# Reading a minibinder interface on an archaeal MobA-like protein

The starting design is a 65-residue minibinder whose first β-strand lies alongside a loop and strand of its target, an archaeal MobA-like NTP transferase domain-containing protein. All structures and binding effects described here are computed estimates that still await experimental testing.

Target sequence: MSFIGLLLAGGKSLRMGQDKSLMFGGVARKKELLFRIGACRVIVLCGEAARINMFEGEVWPDPEHCNGIHEVVEWAIGELDDDVLLVPCDAFLLEEKACSAFVELAKNGGVPVDGDGRRQPLFSYIPRTFDVPKTASSMREIVKLLPTINTQKYGLIFTNFNRSEQLKEYRDELSRL

Starting design: MSREDVELAEAVASEMKEKHGRRFSYAPAPGGFPLNLIPVGSSPDDEEIRAEAQRALEEEYRRSR

In silico complex, binder last:
């Protein structure tokens, strides 16, 4: 079975001085990557409705009742009947081979880890049969019962860049994009 | 928003891109139609382009039913 890519583009990053969804090839580069690794559909979760016209293709704004990314993800999964792969728009180092390898290992559900071995819920593969906990108050809680997939060897691939200091710290890696 | 609805939107958006050189978002719509076609970016002709695209989508939707 194929999967739907949910591209998380709702957060503005005032700390970086510009919109993260537009940096390093932006949402378009990640959509292309998702289609190449087998997504049958890619939906950009754009946050507020004013952001819809920033992105080409299928774009869903946040529902009024959602507060925080975990509620948006829960809602979006409930509107779909496919496995989903989550990708944050600030995953600037995401690359095709590692992402494809992760999906193969996670086809029955999984959460990758970063180079420090920490689970990365925003990169989770969530099967359509997975029951999202109704009591979850964070992405960590939503994916708590999914298995950990050891992706530590991929280093920074499963890392989102949410602070400008990270751009400086990993300048060499980002320059190869 | 069904797969078929997205496919209709993609077809209309492709025609509009060829005709006007504009890209579109396909977003969920309230009120009876499955989605809206919204021009990407900002341009003085956005209202006219959006209205043309939306009419084309509504026409295709009627034909497909």
């Amino acid at each position: 079975m194929s999967f739907i890519g949910l591209l998380l583009a709702g957060g503005k990053s005032l700390r970086m001085g510009q919109d993260k969804s537009l940096m390093f090839g932006g949402v378009a580069r990640k959509k292309e990557l998702l289609f190449r690794i087998g997504a049958c559909r890619v939906i950009v979760l754009c946050g507020e409705a004013a952001r819809i016209n920033m992105f080409e293709g299928e774009v869903w704004p946040d529902p009024e009742h959602c507060n925080g990314i975990h509620e948006v993800v829960e809602w979006a999964i409930g509107e779909l009947d496919d496995d989903v792969l989550l990708v944050p728009c600030d995953a600037f180092l995401l690359e095709e081979k590692a992402c494809s390898a992760f999906v193969e290992l996670a086809k029955n559900g999984g959460v990758p880890v970063d180079g420090d071995g920490r689970r990365q819920p925003l990169f989770s593969y969530i099967p359509r049969t997975f029951d999202v906990p109704k009591t979850a108050s964070s992405m960590r809680e939503i994916v708590k019962l999914l298995p950990t997939i050891n992706t530590q060897k991929y280093g920074l691939i499963f890392t989102n860049f949410n602070r400008s200091e990270q751009l400086k710290e990993y300048r060499d890696e980002l320059s190869r994009l | 928003m069904s797969r078929e609805d997205v496919e209709l939107a993609e077809a209309v958006a492709s025609e509009m891109k060829e005709k006007h050189g504009r890209r579109f978002s396909y977003a969920p719509a309230p009120g009876g139609f499955p989605l809206n076609l919204i021009p990407v970016g900002s341009s003085p002709d956005d209202e006219e382009i959006r209205a043309e695209a939306q009419r084309a989508l509504e026409e295709e939707y009627r034909r497909s039913r």

Binder Phe24 and Tyr26 pair their backbones with target Gly57 and, for Tyr26, Val59. Binder Ser25 and Ala27 rest against target Ile52, and binder Pro28 meets target Trp60. Nearby, binder Arg23 and Val40 contact target Glu56, while binder Gly41 hydrogen-bonds to target Asn53.

Each candidate carries substitutions in the binder and is compared with the incumbent, the best design up to that point.

## 1. M1H/S25Y/A27M

Met1 contacts target Arg41 and Glu58. In the first strand, Ser25 hydrogen-bonds to the backbone of target Ile52 and Phe55, and both it and Ala27 touch Ile52. What does M1H/S25Y/A27M do?

It is predicted to weaken binding greatly, and no reliable pose emerges. Tyrosine and methionine may be too bulky for the space beside Ile52, though the three effects cannot be separated. The starting design remains the incumbent.

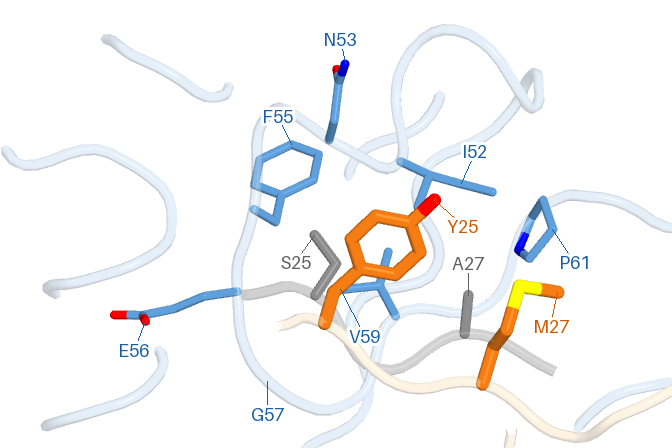
S25Y and A27M near target Ile52, Phe55 and Gly57, with old side chains in gray, new ones in orange and target residues in blue. Each close-up shows one of several predicted models, with close polar atoms joined by dashes; a bond that most other predictions lack is treated as absent in the text.

## 2. S42D

Ser42, in a binder loop, has no lasting contact with the target. Does S42D matter?

Predicted binding is improved, and this candidate becomes the incumbent. Asp42 only grazes target Asn53, while binder Val6 replaces Met1 against target Glu58. Aspartate might steady the loop that holds Gly41, but the contacts offer no clear explanation.

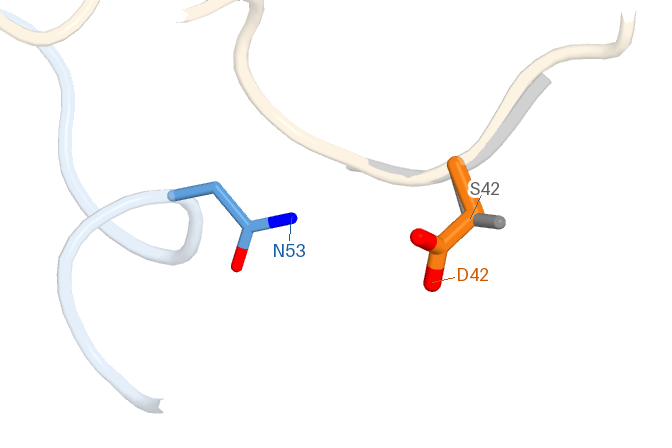
S42D beside target Asn53.

## 3. P28I

Pro28, in the first strand, lies against target Trp60. How does P28I fare?

Predicted binding is sharply reduced, so proline stays. Ile28 keeps the Trp60 contact and also reaches target Trp75, while binder Met1 regains its contacts and Val6 leaves target Glu58. Added hydrophobic contact is not enough: proline's ring may supply a backbone shape that isoleucine cannot hold.

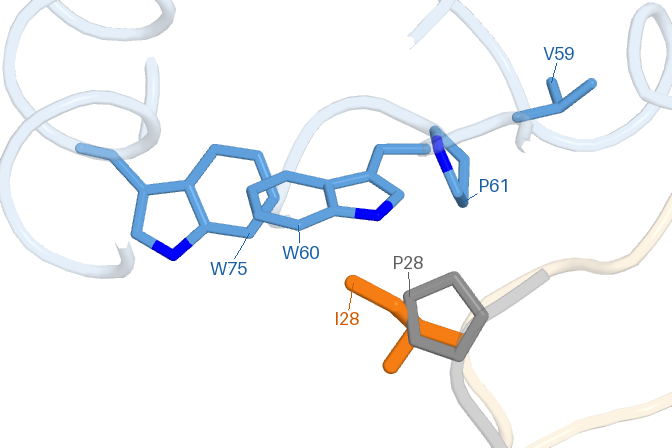
P28I with target Val59, Trp60, Pro61 and Trp75.

## 4. R3T/F24L/I38M

Arg3, in the first helix, touches target Cys40. Phe24 pairs with target Gly57, and Ile38, in the second strand, brushes target Ile52 and Asn53. What follows from R3T/F24L/I38M?

The combination is predicted to weaken binding substantially and is dropped. The binder adopts a different pose, in which Leu24 keeps the backbone bond but Thr3 and Met38 have no stable target contact. Altered packing within the binder may contribute.

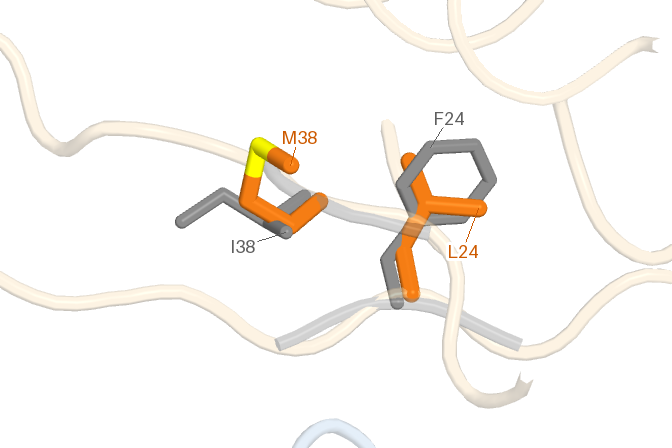
F24L and I38M, with the old binder laid onto the new pose and no target residue close enough to draw.

## 5. E10Q/R23K/N36M

Glu10 in the first helix and Asn36 in the second strand make no steady target contact, while loop residue Arg23 forms a salt bridge with target Glu56. What is the effect of E10Q/R23K/N36M?

This set is predicted to strengthen binding, and all three substitutions carry forward. Lys23 touches Glu56 without the salt bridge, and Gln10 and Met36 remain uninvolved with the target. The contacts do not account for the gain.

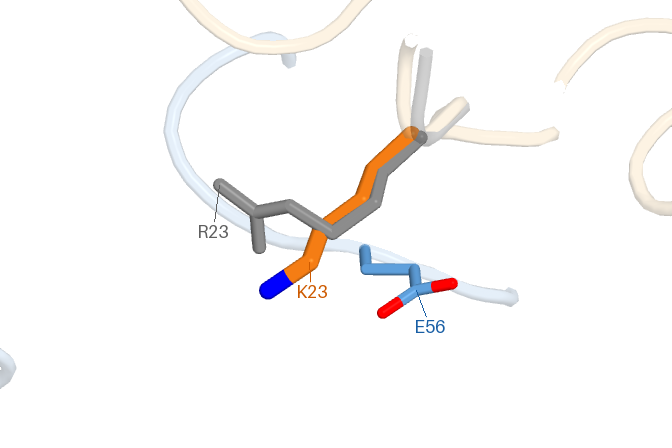
R23K beside target Glu56.

## 6. K23P/A27F/P28V

Lys23, Ala27 and Pro28 touch target Glu56, Ile52 and Trp60, respectively. How does the interface respond to K23P/A27F/P28V?

Predicted binding is greatly reduced, and the incumbent stands. Pro23 still meets Glu56, but Phe27 contacts target Trp60 and Pro61 instead of Ile52, and Val28 only skims Trp60. Binder Pro30 and Asp42 gain contacts, while Val6 and Gly41 lose some. Losing Pro28 is a plausible cause, given P28I, and the large ring at 27 may add to it.

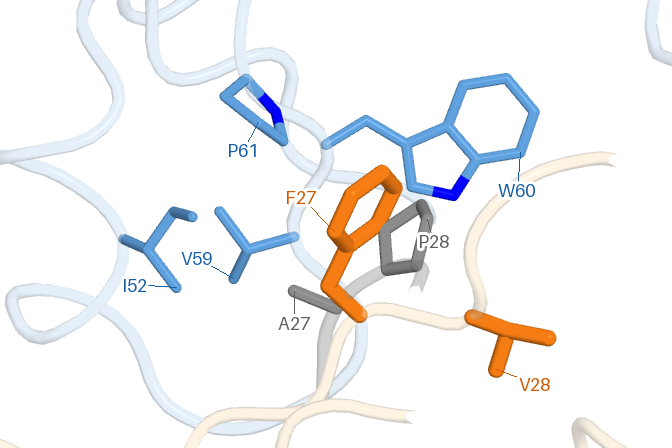
A27F and P28V with target Ile52, Val59, Trp60 and Pro61.

## 7. V6I

Val6, in the first helix, rests against target Glu58. What does the extra carbon of V6I bring?

Predicted binding is essentially unchanged, so valine is retained. Ile6 leans on target Arg41 instead, apparently trading one contact for another of similar value.

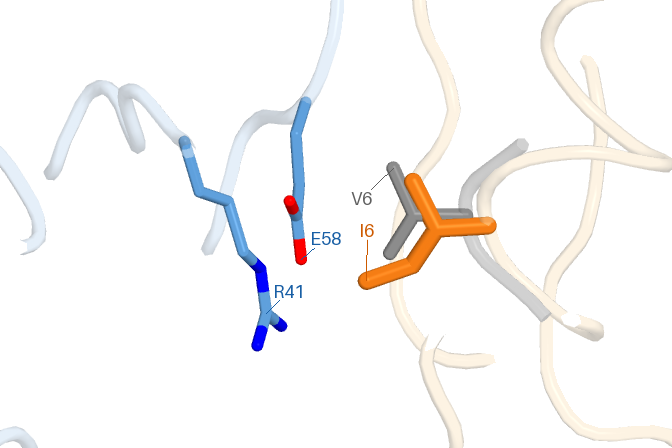
V6I with target Arg41 and Glu58.

## 8. K23R/L35M/E60A

Lys23 touches target Glu56, whereas Leu35 in the second strand and Glu60 in the second helix have no persistent target contact. How does K23R/L35M/E60A compare?

Predicted binding is improved, making this the new incumbent. Arg23 contacts Glu56 without recovering its salt bridge, Met35 brushes target Glu58, and Ala60 makes no steady contact. Alanine may stabilize the helix, and removing a negative charge may suit this acidic patch, but no single substitution can take the credit.

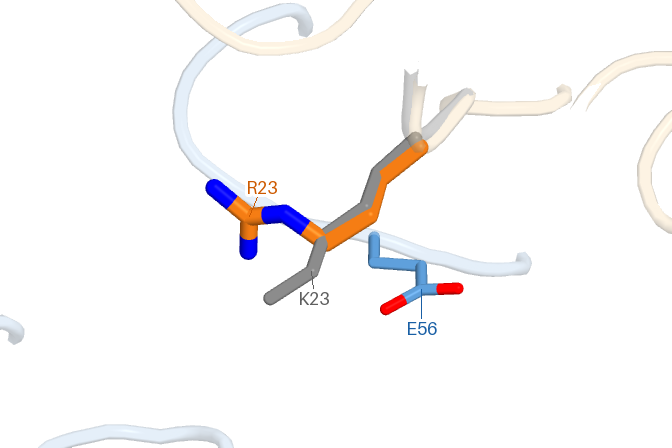
K23R next to target Glu56.

## 9. V6A/R23K/P39A

Val6 and Arg23 lie against target Glu58 and Glu56, and Pro39, in the second strand, lightly touches target Asn53. Where does V6A/R23K/P39A lead?

It is predicted to weaken binding and is set aside. Ala6 only grazes target Arg41 and Glu58, while Lys23 and Ala39 keep their predecessors' contacts. Binder Lys17 and Met35 settle more closely against Glu56 and Glu58. Since lysine at 23 featured in an earlier gain, reduced bulk at 6 or lost rigidity at 39 seems the likelier cause.

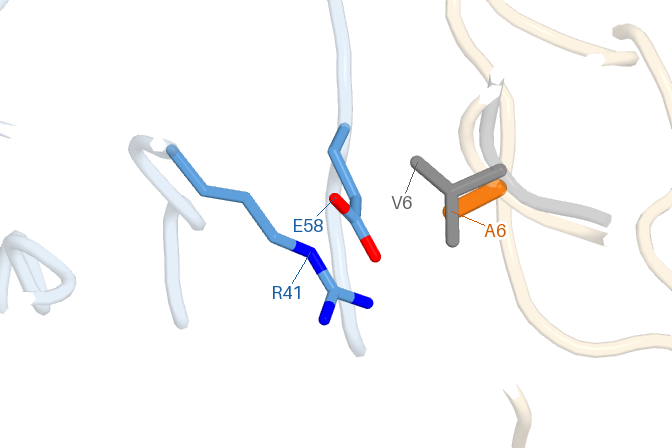
V6A with target Arg41 and Glu58.

## 10. F24L/Y26F/V40D

Phe24 and Tyr26 provide the strand pairing, Tyr26 also lies against target Gly57 and Glu58, and loop residue Val40 touches target Glu56. What happens with F24L/Y26F/V40D?

Predicted binding is steeply reduced, with no dependable placement of the binder, so the incumbent holds. Asp40 could repel Glu56, and F24L appeared in an earlier large loss. The effect of removing the tyrosine hydroxyl cannot be singled out.

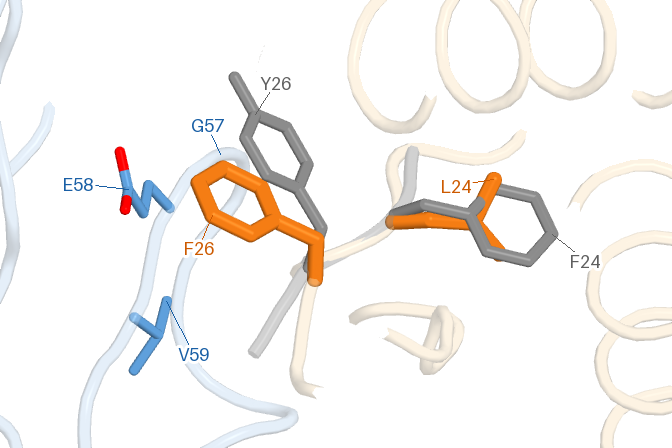
Y26F and F24L near target Gly57, Glu58 and Val59, with the variant laid onto the earlier design's pose.

## 11. R23K/F24Y/S25N

Arg23 meets target Glu56, Phe24 pairs with target Gly57, and Ser25 hydrogen-bonds to the backbone of target Ile52 and Phe55. What do the conservative substitutions R23K/F24Y/S25N achieve?

They are predicted to weaken binding severely and are discarded. The pose becomes uncertain. Asparagine can form hydrogen bonds, but may be too long for serine's niche, and the added hydroxyl at 24 could disturb the binder's packing.

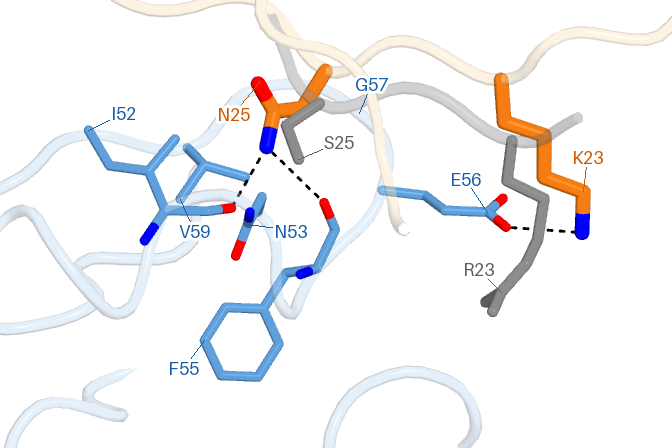
S25N and R23K with target Ile52, Asn53, Phe55, Glu56, Gly57 and Val59.

## 12. S25D/A27P/P39M

Ser25 and Ala27 sit against target Ile52, with Ser25 also bonding to the target backbone, while Pro39 skims target Asn53. What comes of S25D/A27P/P39M?

The incumbent stays, as predicted binding is greatly reduced. No trustworthy complex is found. Aspartate normally cannot donate serine's hydrogen bond, and proline at 27 could distort the pairing strand. Either might explain the loss, and Met39 may contribute too.

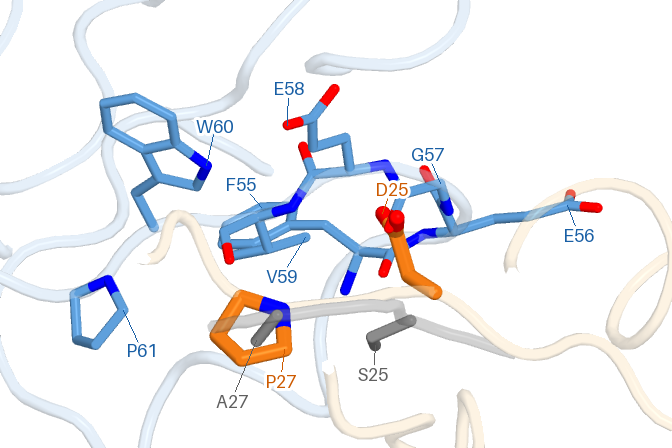
S25D and A27P along target Phe55 to Pro61, with the variant laid onto the earlier design's pose.

## 13. K17Y/F24R/A27E

In the incumbent, Lys17 of the first helix forms a salt bridge with target Glu56. Phe24 pairs with target Gly57, and Ala27 touches target Ile52. How does K17Y/F24R/A27E perform?

This candidate is predicted to weaken binding markedly and is not kept. Its position on the target is unresolved. Tyrosine cannot form the salt bridge, and the other substitutions put charges at formerly nonpolar sites, so several causes are possible.

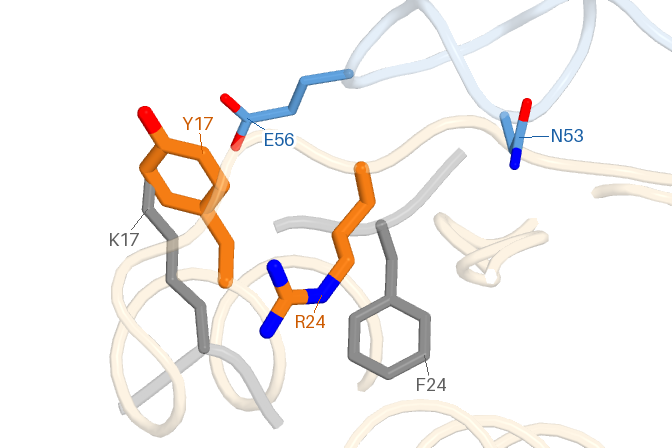
F24R and K17Y with target Asn53 and Glu56, the variant laid onto the earlier design's pose.

## 14. F24G

Phe24 engages target Gly57 through its backbone. What does removing the side chain with F24G do?

Predicted binding is drastically reduced, and phenylalanine stays. The binder no longer docks convincingly, although glycine could form the same backbone bond. The ring probably supports the binder's fold and holds the strand in place, which would also fit the losses in candidates carrying leucine, tyrosine or arginine here.

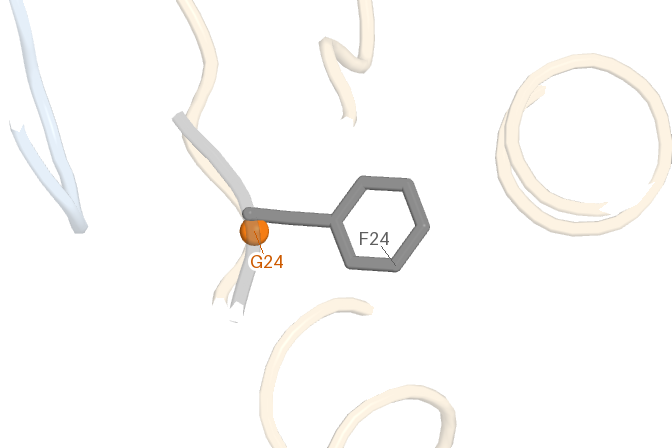
F24G, with no target residue close enough to draw.

## 15. K17N

Lys17 reaches from the first helix to form its salt bridge with target Glu56. What is the result of K17N alone?

It is predicted to weaken binding considerably, so lysine is kept. Asn17 has no lasting target contact. Being shorter and neutral, it probably cannot replace the attraction to Glu56, and it is also less favorable in a helix.

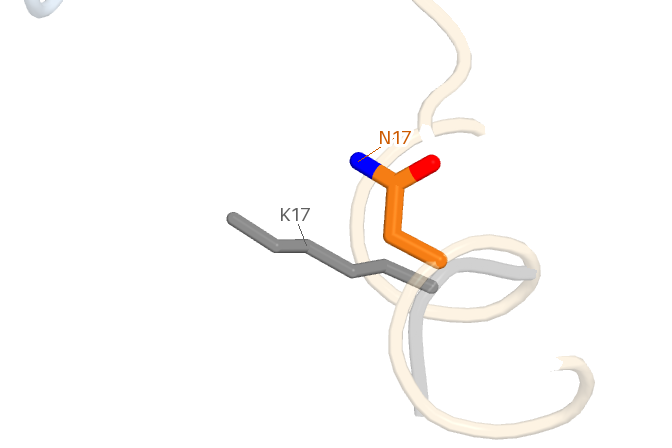
K17N, with the old binder laid onto the new pose and no target residue close enough to draw.

## 16. R23I/M35E/V40A

Arg23 and Val40 both touch target Glu56, and Met35 grazes target Glu58. How does R23I/M35E/V40A turn out?

Predicted binding is strongly reduced, leaving the incumbent in place. No credible pose remains. Together, the substitutions remove a positive charge and some bulk near Glu56 and add a negative charge near Glu58, which probably suits this acidic surface poorly.

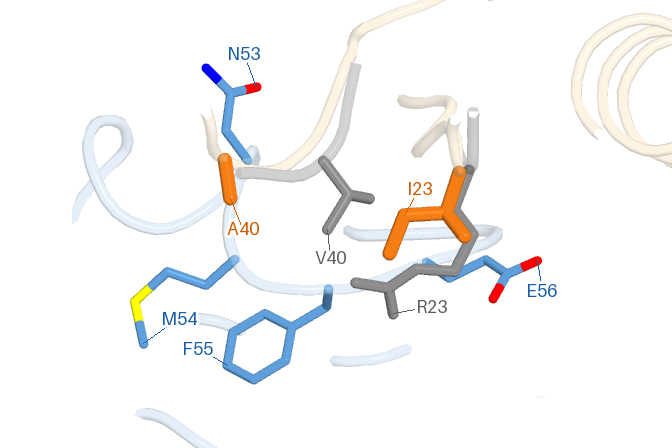
V40A and R23I with target Asn53, Met54, Phe55 and Glu56.

## What the target wants

The best design overall is candidate 8, carrying E10Q/L35M/N36M/S42D/E60A relative to the start. Its predicted binding is greatly improved, and its interface is modelled with confidence.

Final design: MSREDVELAQAVASEMKEKHGRRFSYAPAPGGFPMMLIPVGDSPDDEEIRAEAQRALEEAYRRSR

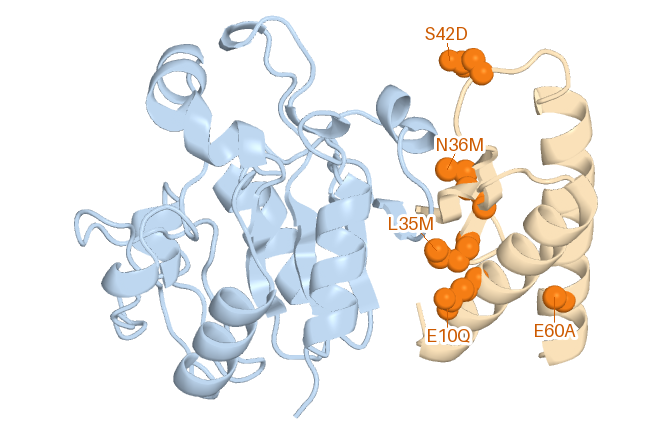
The whole final complex, with the target in pale blue, the binder in pale orange and side chains that differ from the start as orange spheres.

The predictions favor preserving binder residues 24 to 28, which pair with target Gly57 and Val59. Single substitutions support the aromatic ring of Phe24 and the rigid Pro28 against target Trp60. Evidence from combinations favors a small hydrogen-bond donor at 25 and alanine at 27 beside target Ile52. Tyr26 contributes backbone pairing and contact with target Glu58.

Around target Glu56, the predictions favor a long, positive side chain at binder position 17, arginine or lysine at 23, and valine at 40. Valine and isoleucine serve about equally at 6. In the final model, binder Ile38 and Gly41 engage target Asn53, with Asp42 favored next door, and binder Arg3 forms a salt bridge with target Asp82.

The predicted gains come from the margins of the interface. The changes to avoid are replacing Phe24, Pro28 or Lys17 and, less certainly, adding bulk at 25 or 27 or placing acidic side chains next to the target's Glu56 and Glu58.